# Mutational analysis of a minibinder against a Rieske domain protein

The target was a Rieske (2Fe-2S) iron-sulfur domain protein from Actinomycetes. Its binding site was an acidic surface surrounding a tryptophan in a loop, and the binder was a helical miniprotein of 94 residues.

Target sequence: MSDENETATRQEEDRWVTVASMEDLWEGDLQAVAVDGEEVLLVHLESGELRAYQGTCPHQERTLGDSDLDGDLLVCTGHHWEFDARTGNGLNPMGCKLFTYPVRADGEDIQILLPPPGTPRHYRYTATLEPR

Starting binder sequence: QNRARRELEAVQRRVEEAARRSGDERRFRRIRRRFRRLLDNLPEDGSVAEYIFYIRAYRRALSRAGRRLPALRGFFRGLYKQLYKEQRRLRRLQ

Computed backbone of the complex, before any changes:
């Protein structure tokens, strides 16, 4: 009985999924994509590194897909909240943070490590919410 | 700022030329319309910050065009890189 249930739990594990192509996300650019019913922000830093974050601003959940990216500075267009694009940490105001997905390039494929369905995938700006 | 305007106008001219050479100008309708609107609204005596805003808008349009017209991705990416360089130059002037 116990050994037979191990394969059933595999469906609840994190999984790598292809969400975009390197050909379509150029250095210094960002793109919001829909993944598993959620919005994910992909960032291709000037350094060549990739980042993947929640696609909604923690303030009022406005899409970050229309954000300004200037070097390592990410600015939400709503109330101009500022984030460090390398880390997802809030800069103005400090103390907030973007939910971060592990991200990699596999050839031309941009992949993120996606948690199981139903797992929280964004932070809101409040001290009472615990992100997963 | 005059250099930034000349760069945007040059990029727009290259897109217009590409549209004529394609034999199917309808493929370029969306980016051509977007560029025309952007340039019409660009202040002649705009601030460095205003020009950076417009350059970013042009870059986004080029990126989207590259995704819609993959056969022309290299062409659009070249223009994108040209404008990204100009944006960085303007940033240093602030």
């Amino acid at each position: 009985m116990s050994d037979e249930n191990e394969t059933a739990t595999r469906q609840e594990e994190d999984r790598w999924v292809t969400v975009a192509s390197m050909e379509d996300l150029w250095e210094g650019d960002l793109q919001a994509v829909a993944v598993d019913g959620e919005e994910v922000l992909l960032v291709h830093l000037e350094s060549g590194e990739l980042r993947a974050y929640q696609g909604t601003c923690p303030h009022q959940e406005r899409t970050l897909g229309d954000s300004d990216l200037d070097g390592d500075l990410l600015v939400c267009t709503g109330h101009h909240w500022e984030f460090d694009a390398r880390t997802g940490n809030g800069l103005n105001p400090m103390g907030c943070k973007l939910f971060t997905y592990p991200v990699r390039a596999d050839g031309e494929d941009i992949q993120i490590l996606l948690p199981p369905p139903g797992t929280p995938r964004h932070y809101r700006y409040t001290a009472t919410l615990e992100p997963r | 700022q005059n250099r930034a305007r000349r760069e945007l106008e040059a990029v727009q001219r290259r897109v217009e030329e590409a549209a004529r050479r394609s034999g199917d100008e309808r493929r370029f309708r969306r980016i051509r319309r977007r560029f025309r609107r952007l340039l019409d609204n660009l202040p002649e005596d705009g601030s460095v910050a205003e020009y950076i805003f417009y350059i970013r808008a042009y870059r986004r349009a080029l990126s989207r065009a590259g995704r819609r017209l993959p056969a022309l991705r290299g062409f659009f990416r070249g223009l994108y890189k040209q404008l990204y360089k100009e944006q960085r130059r303007l940033r240093r002037l602030q």

The site comprised target residues E23 to Q31, including the tryptophan W26, together with E46 and the stretch from G65 to G71. The starting binder approached it with helices 3 and 4. All structures here were computed rather than measured, so every effect on binding is a prediction.

## Round 1: L69H/R77K

The binder's L69 lay in a loop and made no steady contact with the target, while R77, in helix 4, packed against the target's W26. The L69H/R77K variant was predicted to bind more tightly than the starting design and became the best design so far.

H69 also stayed clear of the interface, and K77 still rested against W26. Lysine retains a positive charge and a long aliphatic stem that can lie along an indole ring, but these similar contacts did not explain the gain or attribute it to either mutation.

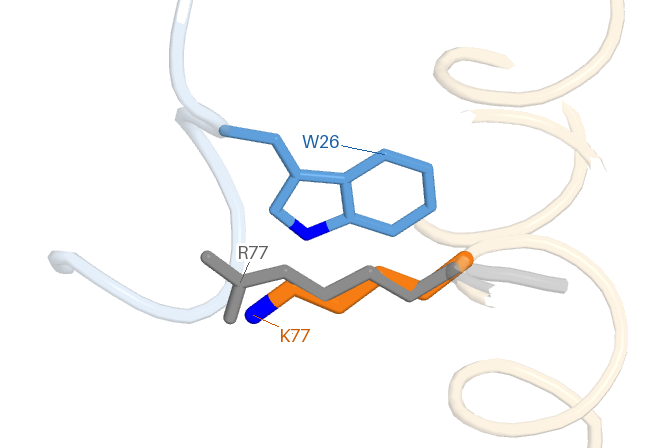
R77K beside the target's W26, with the old side chain in gray, the new one in orange and target residues in blue. The close-ups each come from a single predicted structure, whose polar contacts are dashed; the text counts only contacts that most of the models share.

## Round 2: R67K/F76K

In helix 3, R67 hydrogen-bonded to the backbone of the target's D24, packed against D24 and Q31, and formed a salt bridge with D29. F76, in helix 4, only grazed W26. In the models, this mutant looked like a large step backward.

It could not be placed on the target with confidence. Lysine lacks the broad guanidinium group that lets arginine engage several partners at once, and a charge in place of F76 may have disturbed local packing. Either could have been responsible.

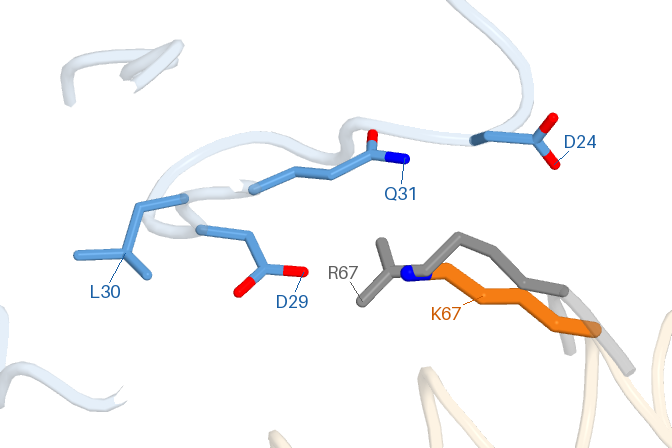
R67K overlaid on the earlier design's pose, with target residues D24, D29, L30 and Q31.

## Round 3: R73M/Y80T

R73, in helix 4, packed against the target's E23 and formed salt bridges with E23 and D24. Further along that helix, Y80 packed on W26 and hydrogen-bonded to the backbone of E27. With both replaced, binding was expected to fall sharply relative to the best design so far.

No reliable binding mode emerged. Methionine carries no charge and threonine is much shorter than tyrosine, so the pair probably gave up both electrostatic attraction and aromatic packing.

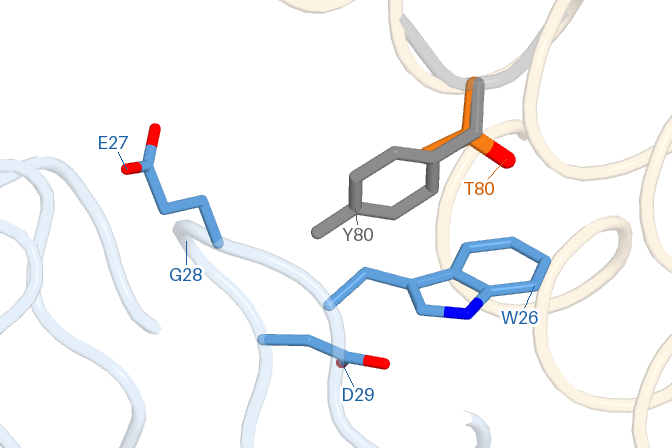
Y80T overlaid on the earlier design's pose, with target residues W26, E27, G28 and D29.

## Round 4: R73E

This mutation reversed the charge of the binder's R73, which paired with the target's E23 and D24. Taken on its own, R73E was predicted to disfavor binding strongly.

The modelled complex was too uncertain for contacts to be assigned. A glutamate facing these carboxylates would be expected to repel them, suggesting that the positive charge at position 73 mattered.

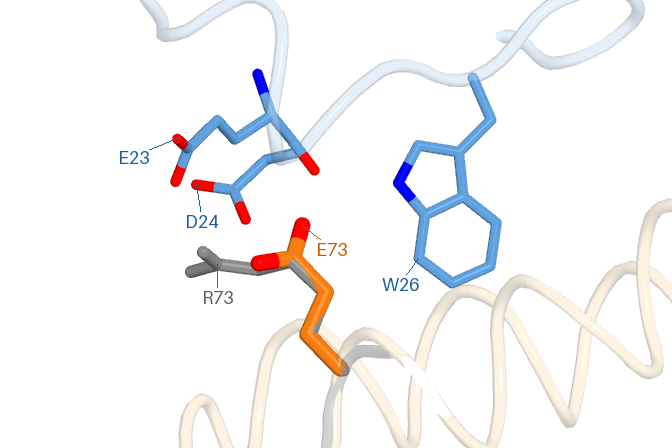
R73E overlaid on the earlier design's pose, with target residues E23, D24 and W26.

## Round 5: R59S/K77M

R59, in helix 3, donated a hydrogen bond to the backbone of the target's G28, and K77 lay against W26. Computed affinity following R59S/K77M turned out much lower.

The variant had no dependable pose. Serine is probably too short to reach G28, and both mutations removed positive charge from a surface facing an acidic site, though their effects could not be separated.

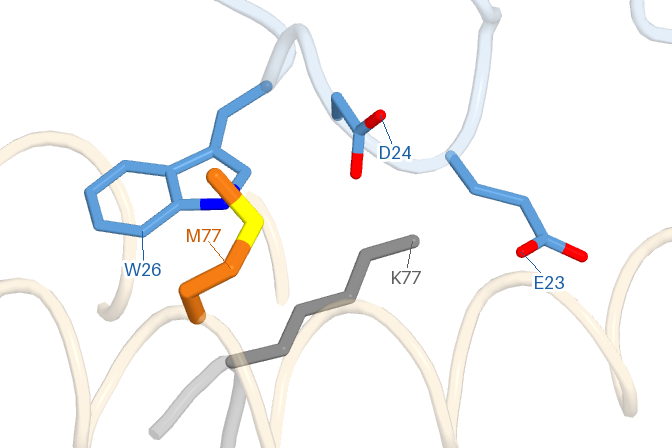
K77M with target residues E23, D24 and W26.

## Round 6: R60Q/Y80F

R60, in helix 3, made only marginal contact with the target's S67, whereas Y80 engaged W26 and the E27 backbone. The R60Q/Y80F variant was predicted to bind less tightly than the best design so far.

Q60 gained a hydrogen bond to the S67 backbone. F80 packed on W26 and D29 but, lacking a hydroxyl, could not bond to E27. The binder's R91 also lost its salt bridge with the target's E46. These losses, along with the removed charge, may have outweighed the new bond.

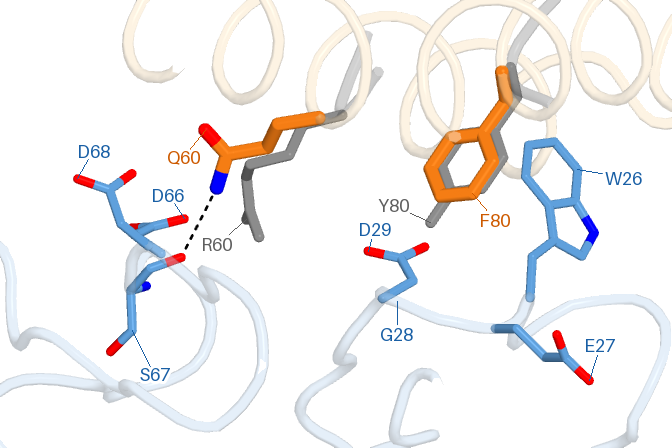
Y80F and R60Q with target residues W26 to D29 and D66 to D68.

## Round 7: F76Q

The binder's F76 sat at the edge of the interface, in light contact with the target's W26. The F76Q mutant looked like a major setback in the predictions.

Its position on the target was unresolved, which so small a contact hardly explained. As the variant containing F76K had fared similarly, the phenylalanine may have supported the packing of the binder's helices in a way that polar side chains could not.

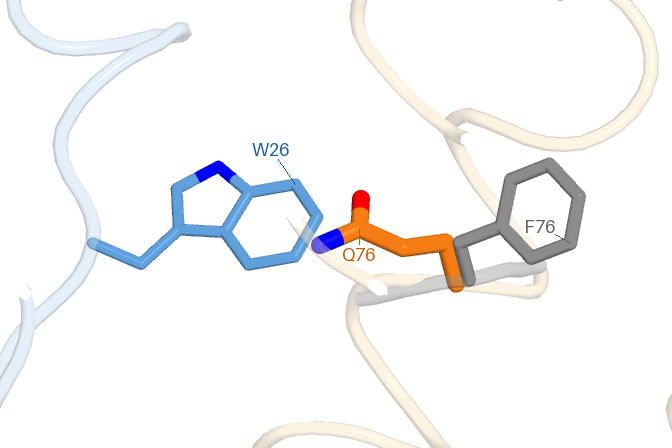
F76Q overlaid on the earlier design's pose, with the target's W26.

## Round 8: R56P

R56, in helix 3, packed against the target's D68 and D70 and formed salt bridges with both. With proline in its place, binding was expected to increase, and the mutation was carried forward.

P56 only packed on D68, but hydrogen bonds appeared elsewhere: from the binder's R59 and R64 to the backbones of the target's L69 and G65, respectively, and from the binder's Y84 to E27. Proline often bends a helix, and a small shift may have brought these groups into reach, offsetting the lost salt bridges.

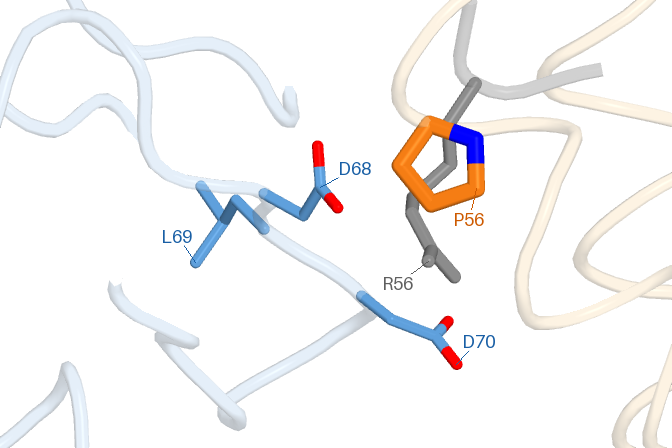
R56P with target residues D68, L69 and D70.

## Round 9: L38I/F53Y

Neither L38, in helix 2, nor F53, in helix 3, made steady contact with the target. Taken together, L38I and F53Y appeared to disfavor binding in the models.

The new side chains also stayed off the interface. However, P56 lost its packing on the target's D68, R59 its bond to the target's L69 backbone, and Y80 a bond to the G28 backbone. Altered packing within the binder may have displaced the helices that met the target.

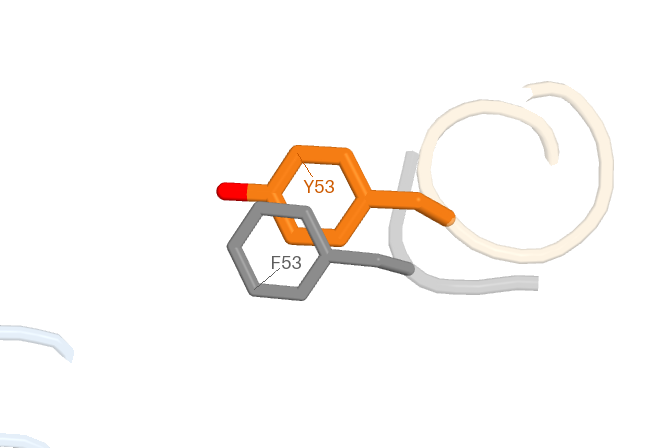
F53Y, with no target residue close enough to be drawn.

## Round 10: D40R/P56R

D40, in helix 2, had no lasting contact with the target, and P56 packed against the target's D68. Predicted affinity following D40R/P56R came out lower.

R40 remained away from the interface. R56 packed on D68 and D70 and formed a salt bridge with D70, while Y84 gained a hydrogen bond to the target's E46. The hydrogen bonds that had arrived with proline disappeared, which may have contributed, although an effect of D40R could not be excluded.

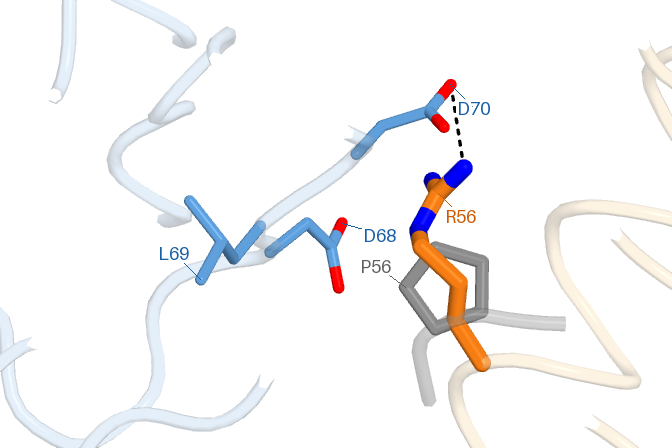
P56R with target residues D68, L69 and D70.

## Round 11: R67K/R73F

The binder's R67 contacted the target's D24, D29 and Q31, while R73 formed salt bridges with E23 and D24 and packed on E23 and W26. The R67K/R73F variant was predicted to bind far less tightly than the best design so far.

No trustworthy pose was obtained. Phenylalanine might pack against W26 but cannot pair with carboxylates, and lysine offers fewer hydrogen-bond donors than arginine. Both changes could have loosened the hold around D24.

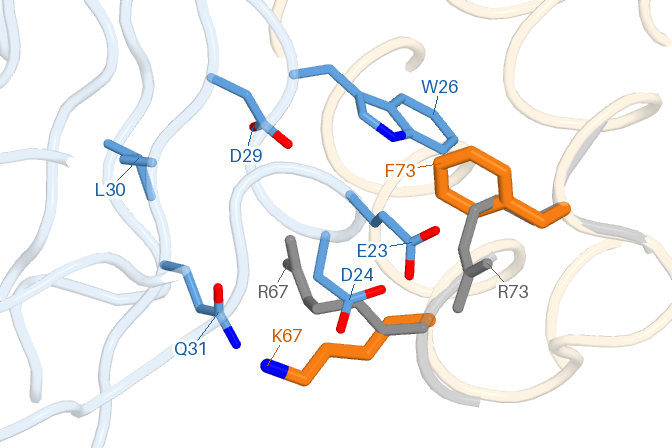
R67K and R73F overlaid on the earlier design's pose, with target residues including E23, D24, W26 and D29.

## Round 12: P56R/R88Q

P56 rested against the target's D68, and R88, in helix 4, only brushed E27 and E46. This mutant looked like an improvement in the predictions and became the best design so far.

R56 regained salt bridges with D68 and D70, and Q88 lightly touched E46. The binder's R67 added a hydrogen bond to the L30 backbone, and Y84 one to E46. Meanwhile R59 lost its bonds to the target's G28 and L69, and R64 its salt bridge with D66.

This design differed from that of round 1, which it outranked, only by R88Q, so glutamine appeared helpful when position 56 was arginine. The smaller side chain may have let Y84 settle against E46.

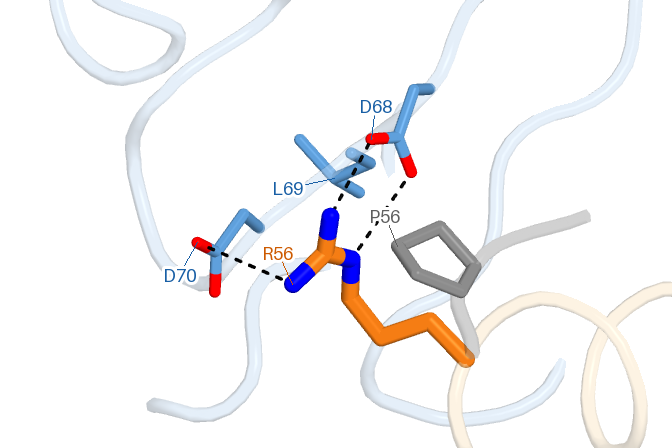
P56R with target residues D68, L69 and D70.

## Round 13: Y80F/Q88T

Y80 packed on the target's W26 and bonded to the E27 backbone, while Q88 had only slight contact with E46. Once both were replaced, binding was expected to decrease substantially.

F80 again packed on W26 and D29 without the hydrogen bond, and T88 made no steady contact. R59 recovered its bond to G28, but R67 lost its bond to L30. The missing hydroxyl was a plausible cause, as in round 6, though threonine's poorer fit to helices could also have contributed.

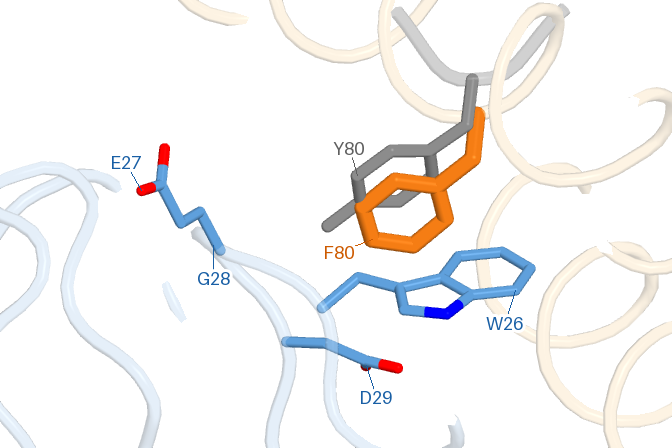
Y80F with target residues W26, E27, G28 and D29.

## Round 14: R56Q/Y80F

The binder's R56 formed salt bridges with the target's D68 and D70, and Y80 engaged W26 and E27. Taken as a pair, R56Q and Y80F were predicted to weaken binding greatly.

The variant could not be positioned reliably. Glutamine gave up the salt bridges, presumably without the compensating shift inferred for proline, while phenylalanine removed the hydroxyl from another part of the interface.

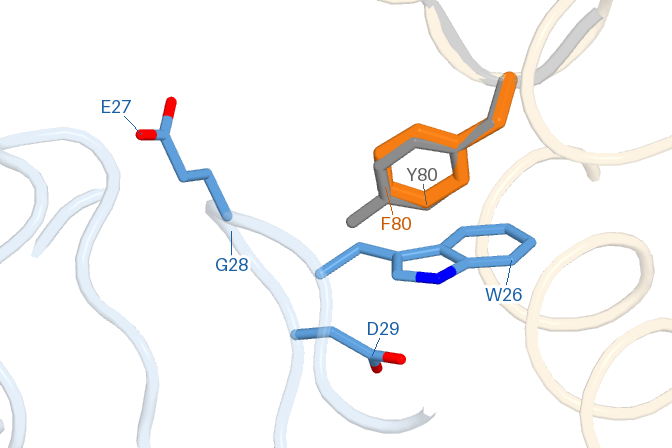
Y80F overlaid on the earlier design's pose, with target residues W26, E27, G28 and D29.

## Round 15: S63T

S63, in helix 3, packed against the target's W26 and hydrogen-bonded to D29. Modelled affinity following S63T turned out far lower.

The prediction gave no convincing pose. Threonine keeps the hydroxyl but adds a methyl group close to the backbone, so the space between W26 and D29 was probably too tight for it.

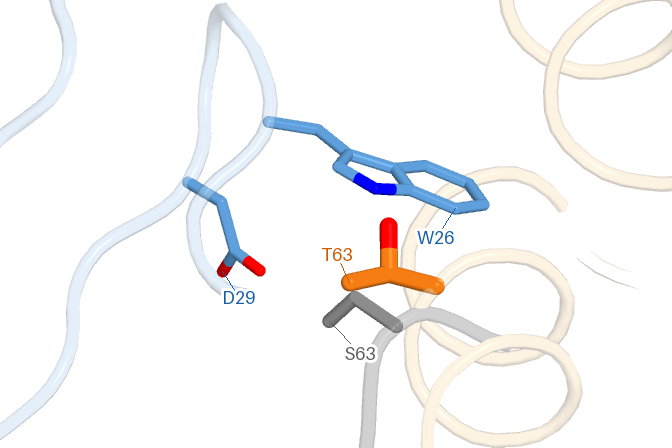
S63T with target residues W26 and D29.

## Round 16: S63T/R91L

Here the change at S63, beside the target's W26 and D29, was combined with one at R91, which formed salt bridges from helix 4 to E46 and D70. The variant was predicted to bind much less tightly than the best design so far.

Its placement was again uncertain. Leucine cannot form salt bridges, but S63T alone had already produced a large loss, so little could be learned about position 91.

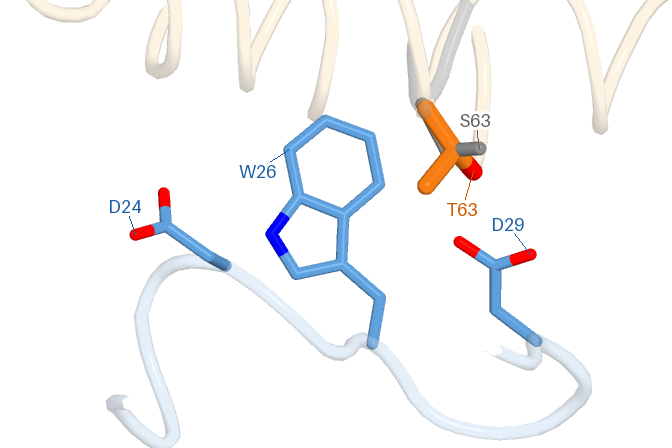
S63T overlaid on the earlier design's pose, with target residues D24, W26 and D29.

## Round 17: R67G

The binder's R67 bonded to the backbones of the target's D24 and L30, packed on D24 and Q31, and paired with D29. The R67G mutant looked like a severe step backward in the models.

No well-defined complex was found. Glycine removes the side chain behind all these contacts and tends to destabilize helices, and both effects probably played a part.

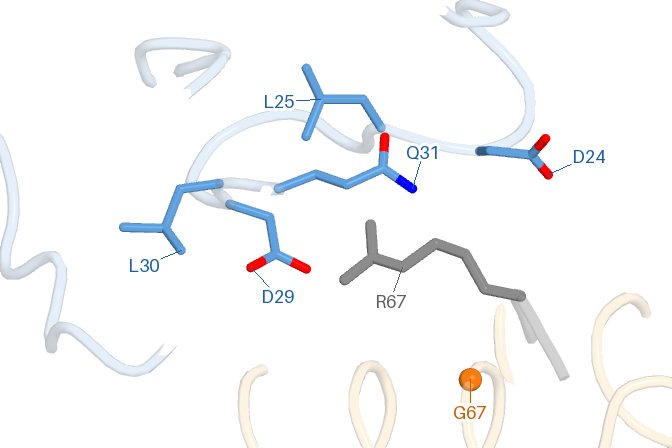
R67G with target residues D24, L25, D29, L30 and Q31.

## The final design and what the target favors

The best design overall came from round 12 and carried L69H, R77K and R88Q, with position 56 returned to arginine. It was predicted to bind far better than the starting design, with a confidently modelled interface.

Final binder sequence: QNRARRELEAVQRRVEEAARRSGDERRFRRIRRRFRRLLDNLPEDGSVAEYIFYIRAYRRALSRAGRRHPALRGFFKGLYKQLYKEQQRLRRLQ

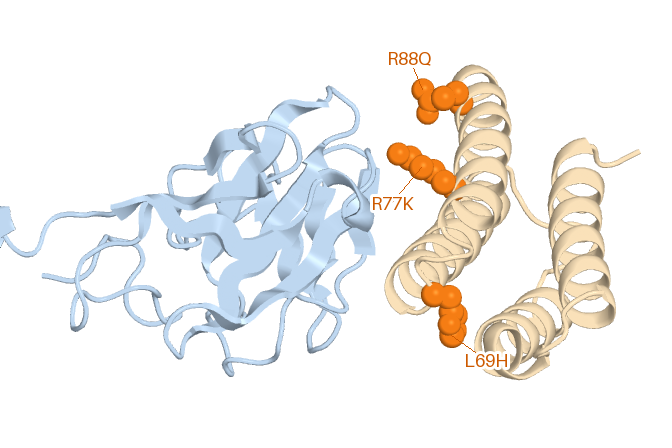
The final complex, with the target in pale blue, the binder in pale orange and side chains that differ from the start as orange spheres.

The predictions favored a binder that enclosed the target's W26 and met the surrounding carboxylates with arginines. Around W26, this meant a small serine at binder position 63 that also bonded to D29, the long stem of K77, and Y80, whose hydroxyl could reach the E27 backbone. F76 appeared important despite its slight contact.

Among the charged contacts, single mutations best supported R67, facing the target's D24 and D29, and R73, facing E23 and D24. The binder's R56, R60 and R91 paired with the acidic group formed by D68, D70 and E46, and Y84 bonded to E46. The evidence for these was weaker, and proline was a workable alternative at position 56. Extra positive charge was not always favored, since glutamine outranked arginine at position 88.

The predictions argued against added bulk at binder position 63, loss of the side chain at 67, an acidic residue at 73 and polar residues at 76. Every variant containing R67K or lacking Y80 also fared worse, although those mutations were tested only alongside others.